Mutations in a nanobody designed against a bacterial antibiotic biosynthesis monooxygenase

Target, bacterial antibiotic biosynthesis monooxygenase: MNDGTESPFRDLGLNGRKSKAPLGIGVLEVAILNVKAGLSADFEKAFNEAQKIISSMDGYISHQLKKCIEEADKYILLVNWETLEAHTEGFRGSEAYQDWKKLLHHFYDPFPTVEHYITP

Starting nanobody, numbered sequentially like the target: QVQLVESGGGLVQAGGSLRLSCAASGFTIGVWRMEWYRQAPGKEREGVALIRPGGHGTRYADSVKGRFTISRDNAKNTVYLQMNSLKPEDTAVYYCNVPGGELTSASSGYWGQGTQVTVSA

Computed backbone of the complex, before any changes:
Amino acid sequence: MNDGTESPFRDLGLNGRKSKAPLGIGVLEVAILNVKAGLSADFEKAFNEAQKIISSMDGYISHQLKKCIEEADKYILLVNWETLEAHTEGFRGSEAYQDWKKLLHHFYDPFPTVEHYITP
Amino acid sequence: QVQLVESGGGLVQAGGSLRLSCAASGFTIGVWRMEWYRQAPGKEREGVALIRPGGHGTRYADSVKGRFTISRDNAKNTVYLQMNSLKPEDTAVYYCNVPGGELTSASSGYWGQGTQVTVSA
């Protein structure tokens, strides 16, 4: 976890302007999670623990895990980040990410492709 | 409809304390980072404190560390800012904020209307 040697707060783009600069110019991480058959209940328990890890990271804004109605053992994970680098470098480069992997990665088959989206 | 409503501001003498509340409605704060900002007359709005859902997820501006404490009560859907050892420099309108995401209905995030805190010498 980063200490506090630099400001943890967003630059709101309000420097002397009355601007409605979008506070939501973040990046959406999207992963479709295919959980090994029969392991969904165990996965959900593990995710309840793992979400404490990702939700403590610098640059994290929010997340949702949703279960697919049409297909068993299938979920979508949505994570809002301040920047792409908060996820791809910050989280994925952290020691906390190793704990995340230990809790969750053995559940997936196939391993998910992670994509990032912004407002067009 | 998402709303954030701040309360608890007022006039207080230097060295005093105030507790601000931010009641959220229209969404559940449980998985969201929540923030307090402030804006003094003629100055830009600045971050004061933030709280993430995960453990040890609080951060503070250097100017308020050790004096201010952010907390949350998910059952009441409310965020708090306990302000102790107040100084005249803390005089500002205090705002509660939930950051928006790219897929939320509020692309820029949501702000409350603010609560005035005035610290007299």

All structures and outcomes are computed predictions of interface quality, and none was checked by experiment.

1. The first mutant, Gly30→Ser + Ser108→Gly, altered CDR1 and CDR3 of the nanobody. Gly30 had no stable contact with the target, and Ser108 only grazed the target's Pro22 and Leu23. Predicted affinity was essentially unchanged, and the starting sequence remained the working design. Ser30 also made no lasting contact, while Gly108 brushed the same loop, now including Gly24. Both positions probably lay too near the margin for these small changes to matter.

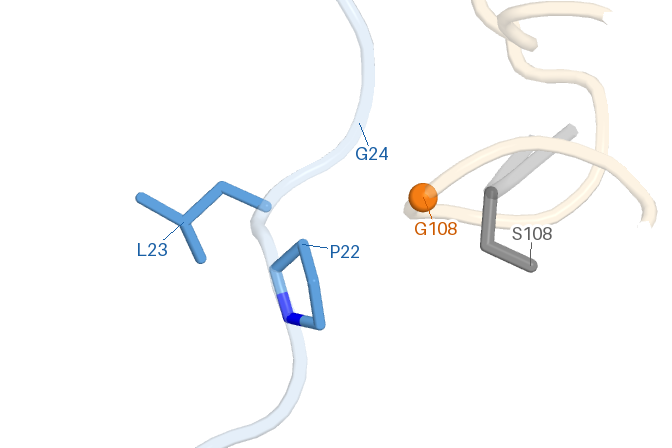
Ser108→Gly beside target Pro22, Leu23 and Gly24, with the old side chain in gray, the new residue in orange and the target's residues in blue. The close-ups each come from a single predicted structure, whose polar contacts are dashed; a bond that most other predictions lack is treated as absent in the text.

2. Glu102→Gln replaced a CDR3 residue that packed against target Leu28 and Thr119 and hydrogen-bonded to the latter. Computed binding went up, and the mutant became the working design. Gln102 kept those contacts, added packing against target Ile25, Val27 and Ile118, and hydrogen-bonded to the backbone of Gly26 and Thr119. Its own backbone bonded to target Asn80. A neutral amide can donate hydrogen bonds to backbone carbonyls, which a carboxylate cannot, and is less costly to bury among nonpolar groups. Both properties likely helped.

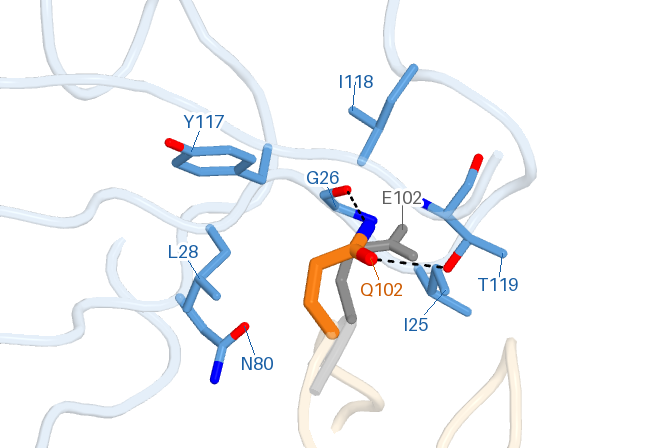
Glu102→Gln with target Ile25, Gly26, Leu28, Asn80, Ile118 and Thr119.

3. Ser108→Thr added a methyl group to a CDR3 residue that, in the working design, lightly touched target Arg10. The mutant was about level by the score and was not retained. Thr108 formed a backbone hydrogen bond to Arg10 and packed against target Leu12, so additional contacts at this edge did not translate into a predicted gain.

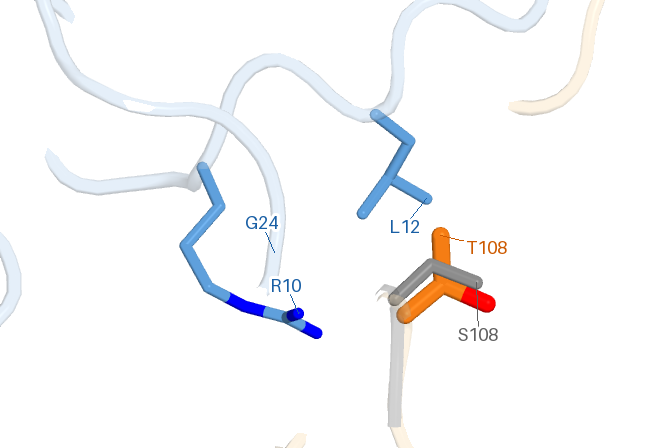
Ser108→Thr near target Arg10, Leu12 and Gly24.

4. Arg52→Pro changed a CDR2 residue that formed a salt bridge with target Asp58, hydrogen-bonded to the backbone of Ser56 and lay against Ser56, Met57 and Tyr60. Predicted affinity was far lower, and the mutant was discarded. It could not be placed reliably on the target. Proline lacks the reach to cover this patch and restricts the backbone, so it may have both removed contacts and distorted CDR2.

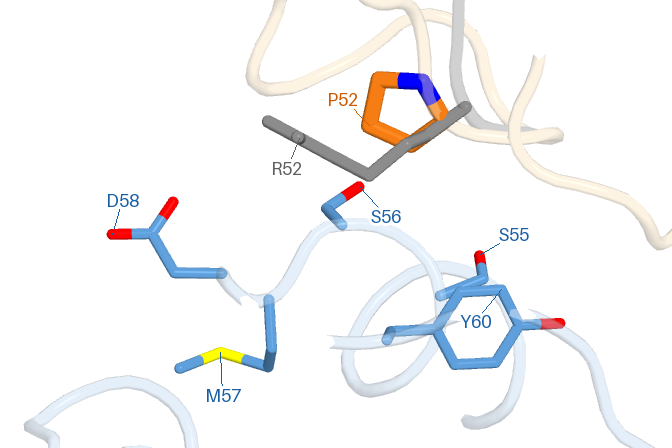
Arg52→Pro with target Ser55, Ser56, Met57, Asp58 and Tyr60.

5. Leu50→Ile + Gly54→Leu combined two CDR2 mutations. Leu50 rested on target Pro8 and Phe9, and the backbone of Gly54 hydrogen-bonded to target Ser55. Computed binding fell sharply, with no dependable model of the complex, and neither mutation was kept. Isoleucine branches closer to the backbone than leucine, and a side chain at position 54 could crowd the target helix or strain the nanobody's turn. Either mutation, or both, could have been responsible.

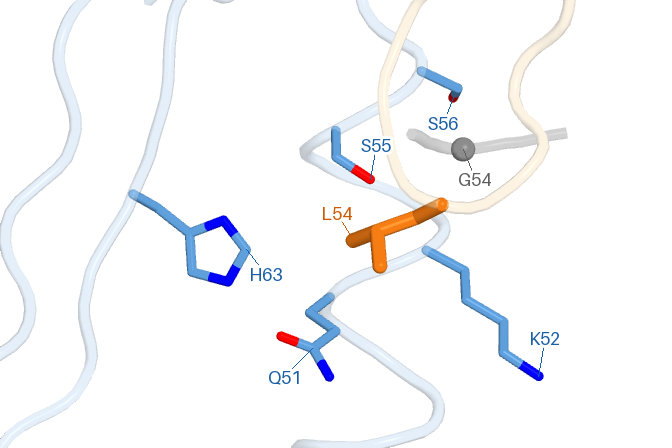
Gly54→Leu, laid onto the earlier design's pose, with target Gln51, Lys52, Ser55, Ser56 and His63.

6. Leu50→Tyr put a phenolic ring in place of the CDR2 leucine that met target Pro8 and Phe9. This mutant was greatly inferior by the score, and Leu50 stayed. No convincing binding arrangement emerged. The ring may have been too large and rigid for the space beside that target loop.

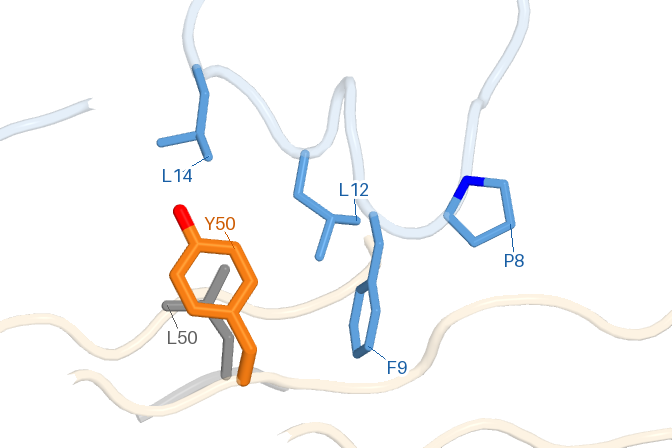
Leu50→Tyr near target Pro8, Phe9, Leu12 and Leu14.

7. Gln102→Leu exchanged the CDR3 amide for a hydrocarbon of similar size. Gln102 had packed among target Ile25, Val27, Leu28 and Ile118, with hydrogen bonds to Gly26, Asn80 and Thr119. Predicted affinity dropped steeply, so the working design kept glutamine. The mutant's position on the target was uncertain. Despite its nonpolar lining, the site apparently required side-chain hydrogen bonding, which glutamate had supplied in part and leucine could not supply at all.

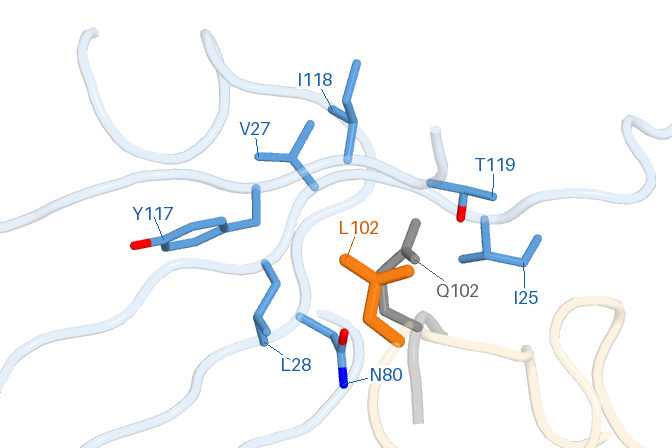
Gln102→Leu among target Ile25, Val27, Leu28, Asn80, Ile118 and Thr119.

8. Leu50→Phe introduced a ring without a hydroxyl at the CDR2 contact with target Pro8 and Phe9. Computed binding went down by a wide margin, and the mutant, which gave no trustworthy complex, was set aside. Because phenylalanine fared like tyrosine, the bulk or shape of the ring was a likelier cause than the hydroxyl.

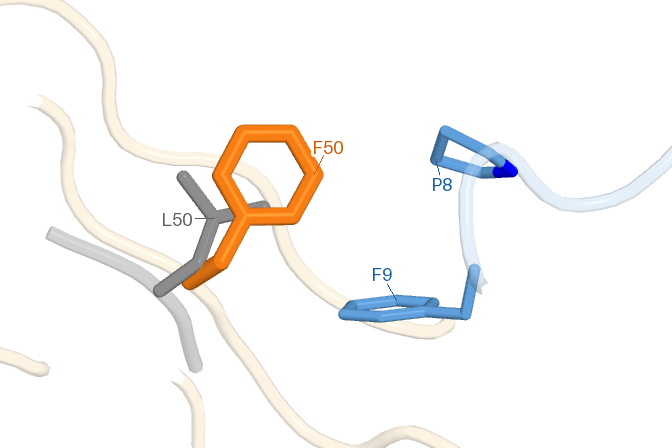
Leu50→Phe against target Pro8 and Phe9.

9. Arg52→Ser + Gly101→Trp shortened one side chain and introduced another. In CDR2, Arg52 paired with target Asp58 and covered Ser56, Met57 and Tyr60, while in CDR3, Gly101 only skimmed target Ile25 and Asn80. By the score the pair was far inferior, and it was not carried forward. No reliable complex was obtained. Serine could have left its patch uncovered and tryptophan could have clashed, but this mutant did not separate the two effects.

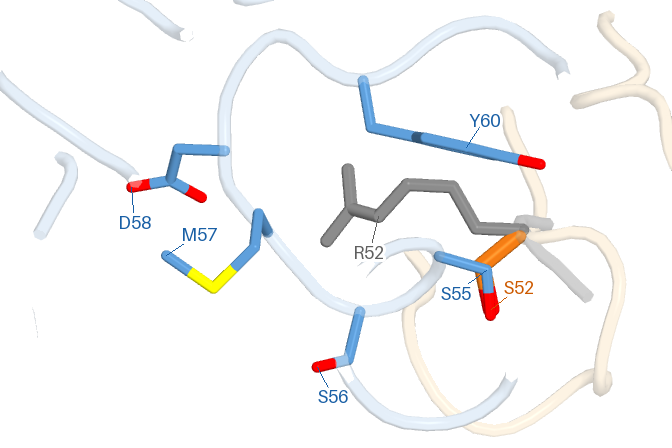
Arg52→Ser with target Ser55, Ser56, Met57, Asp58 and Tyr60.

10. Gly101→Trp was next made alone, at the CDR3 position that faintly contacted target Ile25 and Asn80. Predicted affinity was much lower, again without a credible placement, and Gly101 was retained. Tryptophan was thus sufficient to explain the previous result, leaving the effect of Ser52 unknown. The glycine's sparse contacts probably did not signify free space, or else the loop depended on its flexibility.

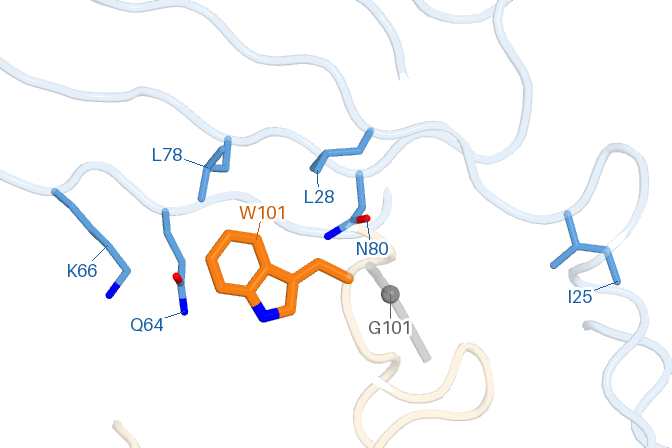
Gly101→Trp near target Ile25, Leu28, Gln64, Lys66, Leu78 and Asn80.

11. Val31→Asn + Gly55→Glu altered CDR1 and CDR2. Val31 packed against target His63 and bonded through its backbone to Tyr60, and Gly55 had only glancing contact with target Lys52 and Ser56. The mutant was superior by the score and became the working design. Asn31 preserved the valine's contacts and gained two hydrogen bonds to the His63 backbone, one from its side chain and one from its main chain. Glu55 remained at the fringe, although its charge may have complemented target Lys52. The credit could not be divided between them.

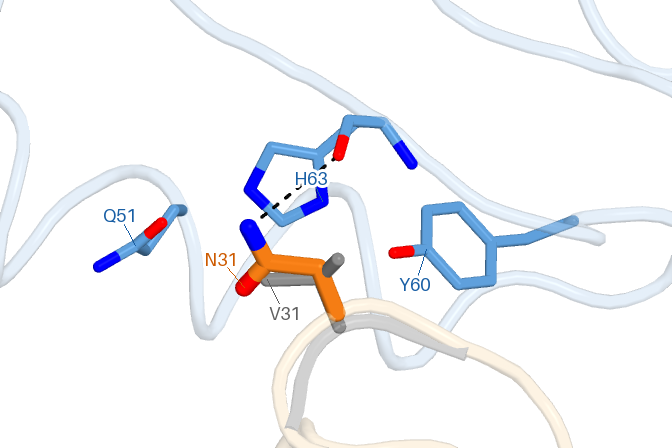
Val31→Asn with target Gln51, Tyr60 and His63.

12. Arg52→Trp replaced the CDR2 arginine, which now bonded to the backbone of target Ser56 and Met57 while keeping its packing and its salt bridge to Asp58. Computed binding went down heavily, and the working design was unchanged. Trp52 packed against target Ser55, Ser56, Met57 and Tyr60 and bonded to the backbone of the last two. The salt bridge disappeared, as did the bond from the nanobody's Asn31 side chain to target His63. The bulky indole may have fitted awkwardly, but the contacts did not clearly explain so large a loss.

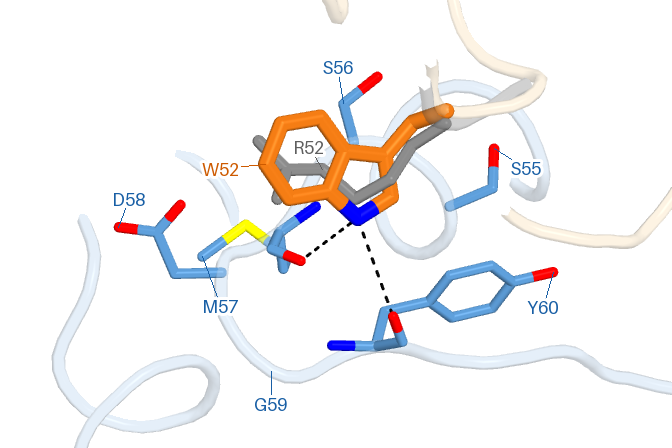
Arg52→Trp with the target segment from Ser55 to Tyr60.

13. Arg52→Tyr + Ser107→Gly changed the same CDR2 partner of target Ser56, Met57, Asp58 and Tyr60, together with a CDR3 serine that grazed target Ile25. Predicted affinity was higher, and both mutations entered the working design. Tyr52 packed against all four of the arginine's partners and hydrogen-bonded to the backbone of target Gly59, while Gly107 made no persistent contact. Elsewhere in the nanobody, Leu103 gained a backbone bond to target Gln64, Asn31 lost both bonds to His63, and Gln102 no longer packed against Ile118. Tyrosine may have matched the patch better than tryptophan, or glycine may have let CDR3 settle; neither was tested alone. The Arg52 salt bridge was evidently dispensable in this combination.

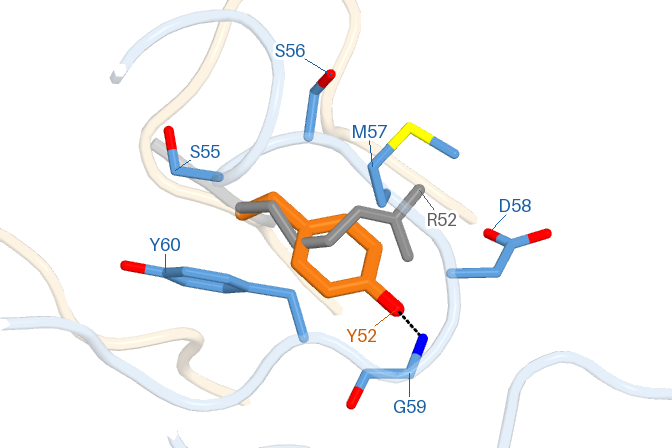
Arg52→Tyr with the target segment from Ser55 to Tyr60.

14. Glu55→Gly + Thr104→Gly removed two side chains with only faint contacts: Glu55 in CDR2 with target Lys52 and Ser56, and Thr104 in CDR3 with target Ser62, Gln64 and Asn80. The mutant was inferior by the score and was dropped. Gly55 made a backbone hydrogen bond to Ser56, Gly104 had no stable contact, and the nanobody's Leu103 lost its bond to target Gln64. A looser CDR3 or the missing negative charge could have accounted for the decline.

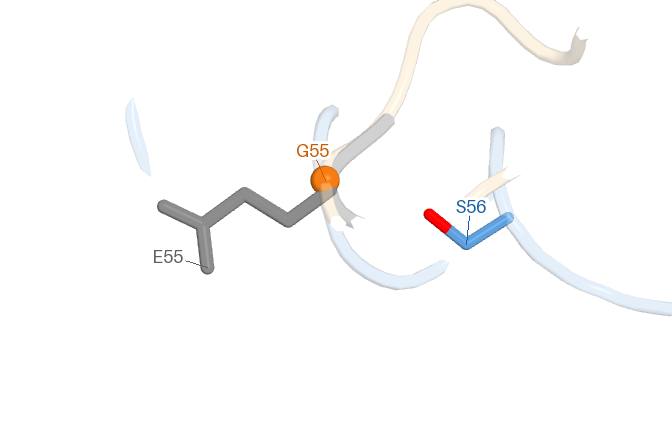
Glu55→Gly beside target Ser56.

15. Glu55→Thr changed only the CDR2 residue bordering target Lys52 and Ser56. Computed binding went down, and Glu55 was kept. Thr55 bonded through its backbone to Ser56. In CDR3, Gln102 gained a bond to the backbone of target Thr119 and Ser108 gained one to Arg10, but Leu103 again lost its bond to Gln64. Glutamate therefore contributed more than its slight contacts suggested, possibly through longer-range attraction to target Lys52.

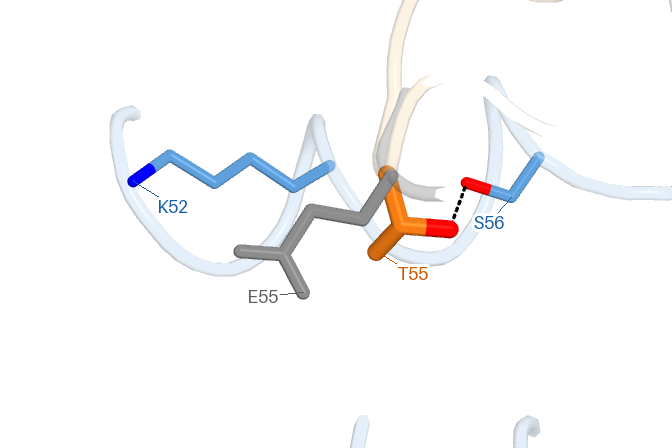
Glu55→Thr near target Lys52 and Ser56.

The best design overall was mutant 13, which carried Val31→Asn + Arg52→Tyr + Gly55→Glu + Glu102→Gln + Ser107→Gly. Its predicted affinity was far higher than that of the starting nanobody, although its modelled interface was only moderately certain.

Final nanobody: QVQLVESGGGLVQAGGSLRLSCAASGFTIGNWRMEWYRQAPGKEREGVALIYPGEHGTRYADSVKGRFTISRDNAKNTVYLQMNSLKPEDTAVYYCNVPGGQLTSAGSGYWGQGTQVTVSA

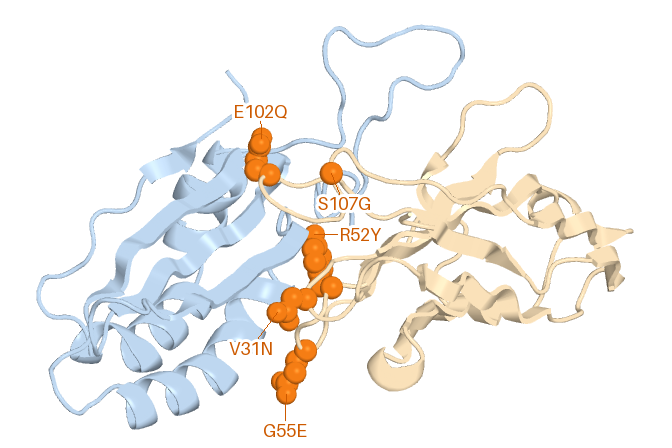
The final complex, with the target in pale blue, the nanobody in pale orange and the side chains that differ from the start as orange spheres.

The predictions favored a binder with a neutral, hydrogen-bonding glutamine at position 102, beside target Gly26, Leu28 and Thr119, and leucine at 50, against target Pro8 and Phe9. Position 52 accommodated arginine or tyrosine, both able to span target Ser56 to Tyr60 and bond to its backbone. Glutamate was preferred at 55, near target Lys52. Asn31 and Gly107 belonged to favorable pairs, but their individual value was unresolved.

Several nanobody residues that were never varied also carried the modelled interface. Arg33, Glu35 and Arg59 formed salt bridges with target Glu82, Arg10 and Asp58, respectively. Trp32 and Pro99 covered target Ile61, Tyr37 and Trp111 covered Leu12, and Leu103 met Leu28.

The predictions disfavored aromatic rings at binder position 50, proline or tryptophan at 52, tryptophan at 101 and leucine at 102. Gly54 was best left in place, although it was changed only alongside Leu50. Across the series, suitable size and polarity appeared to matter more than added bulk or extra contacts.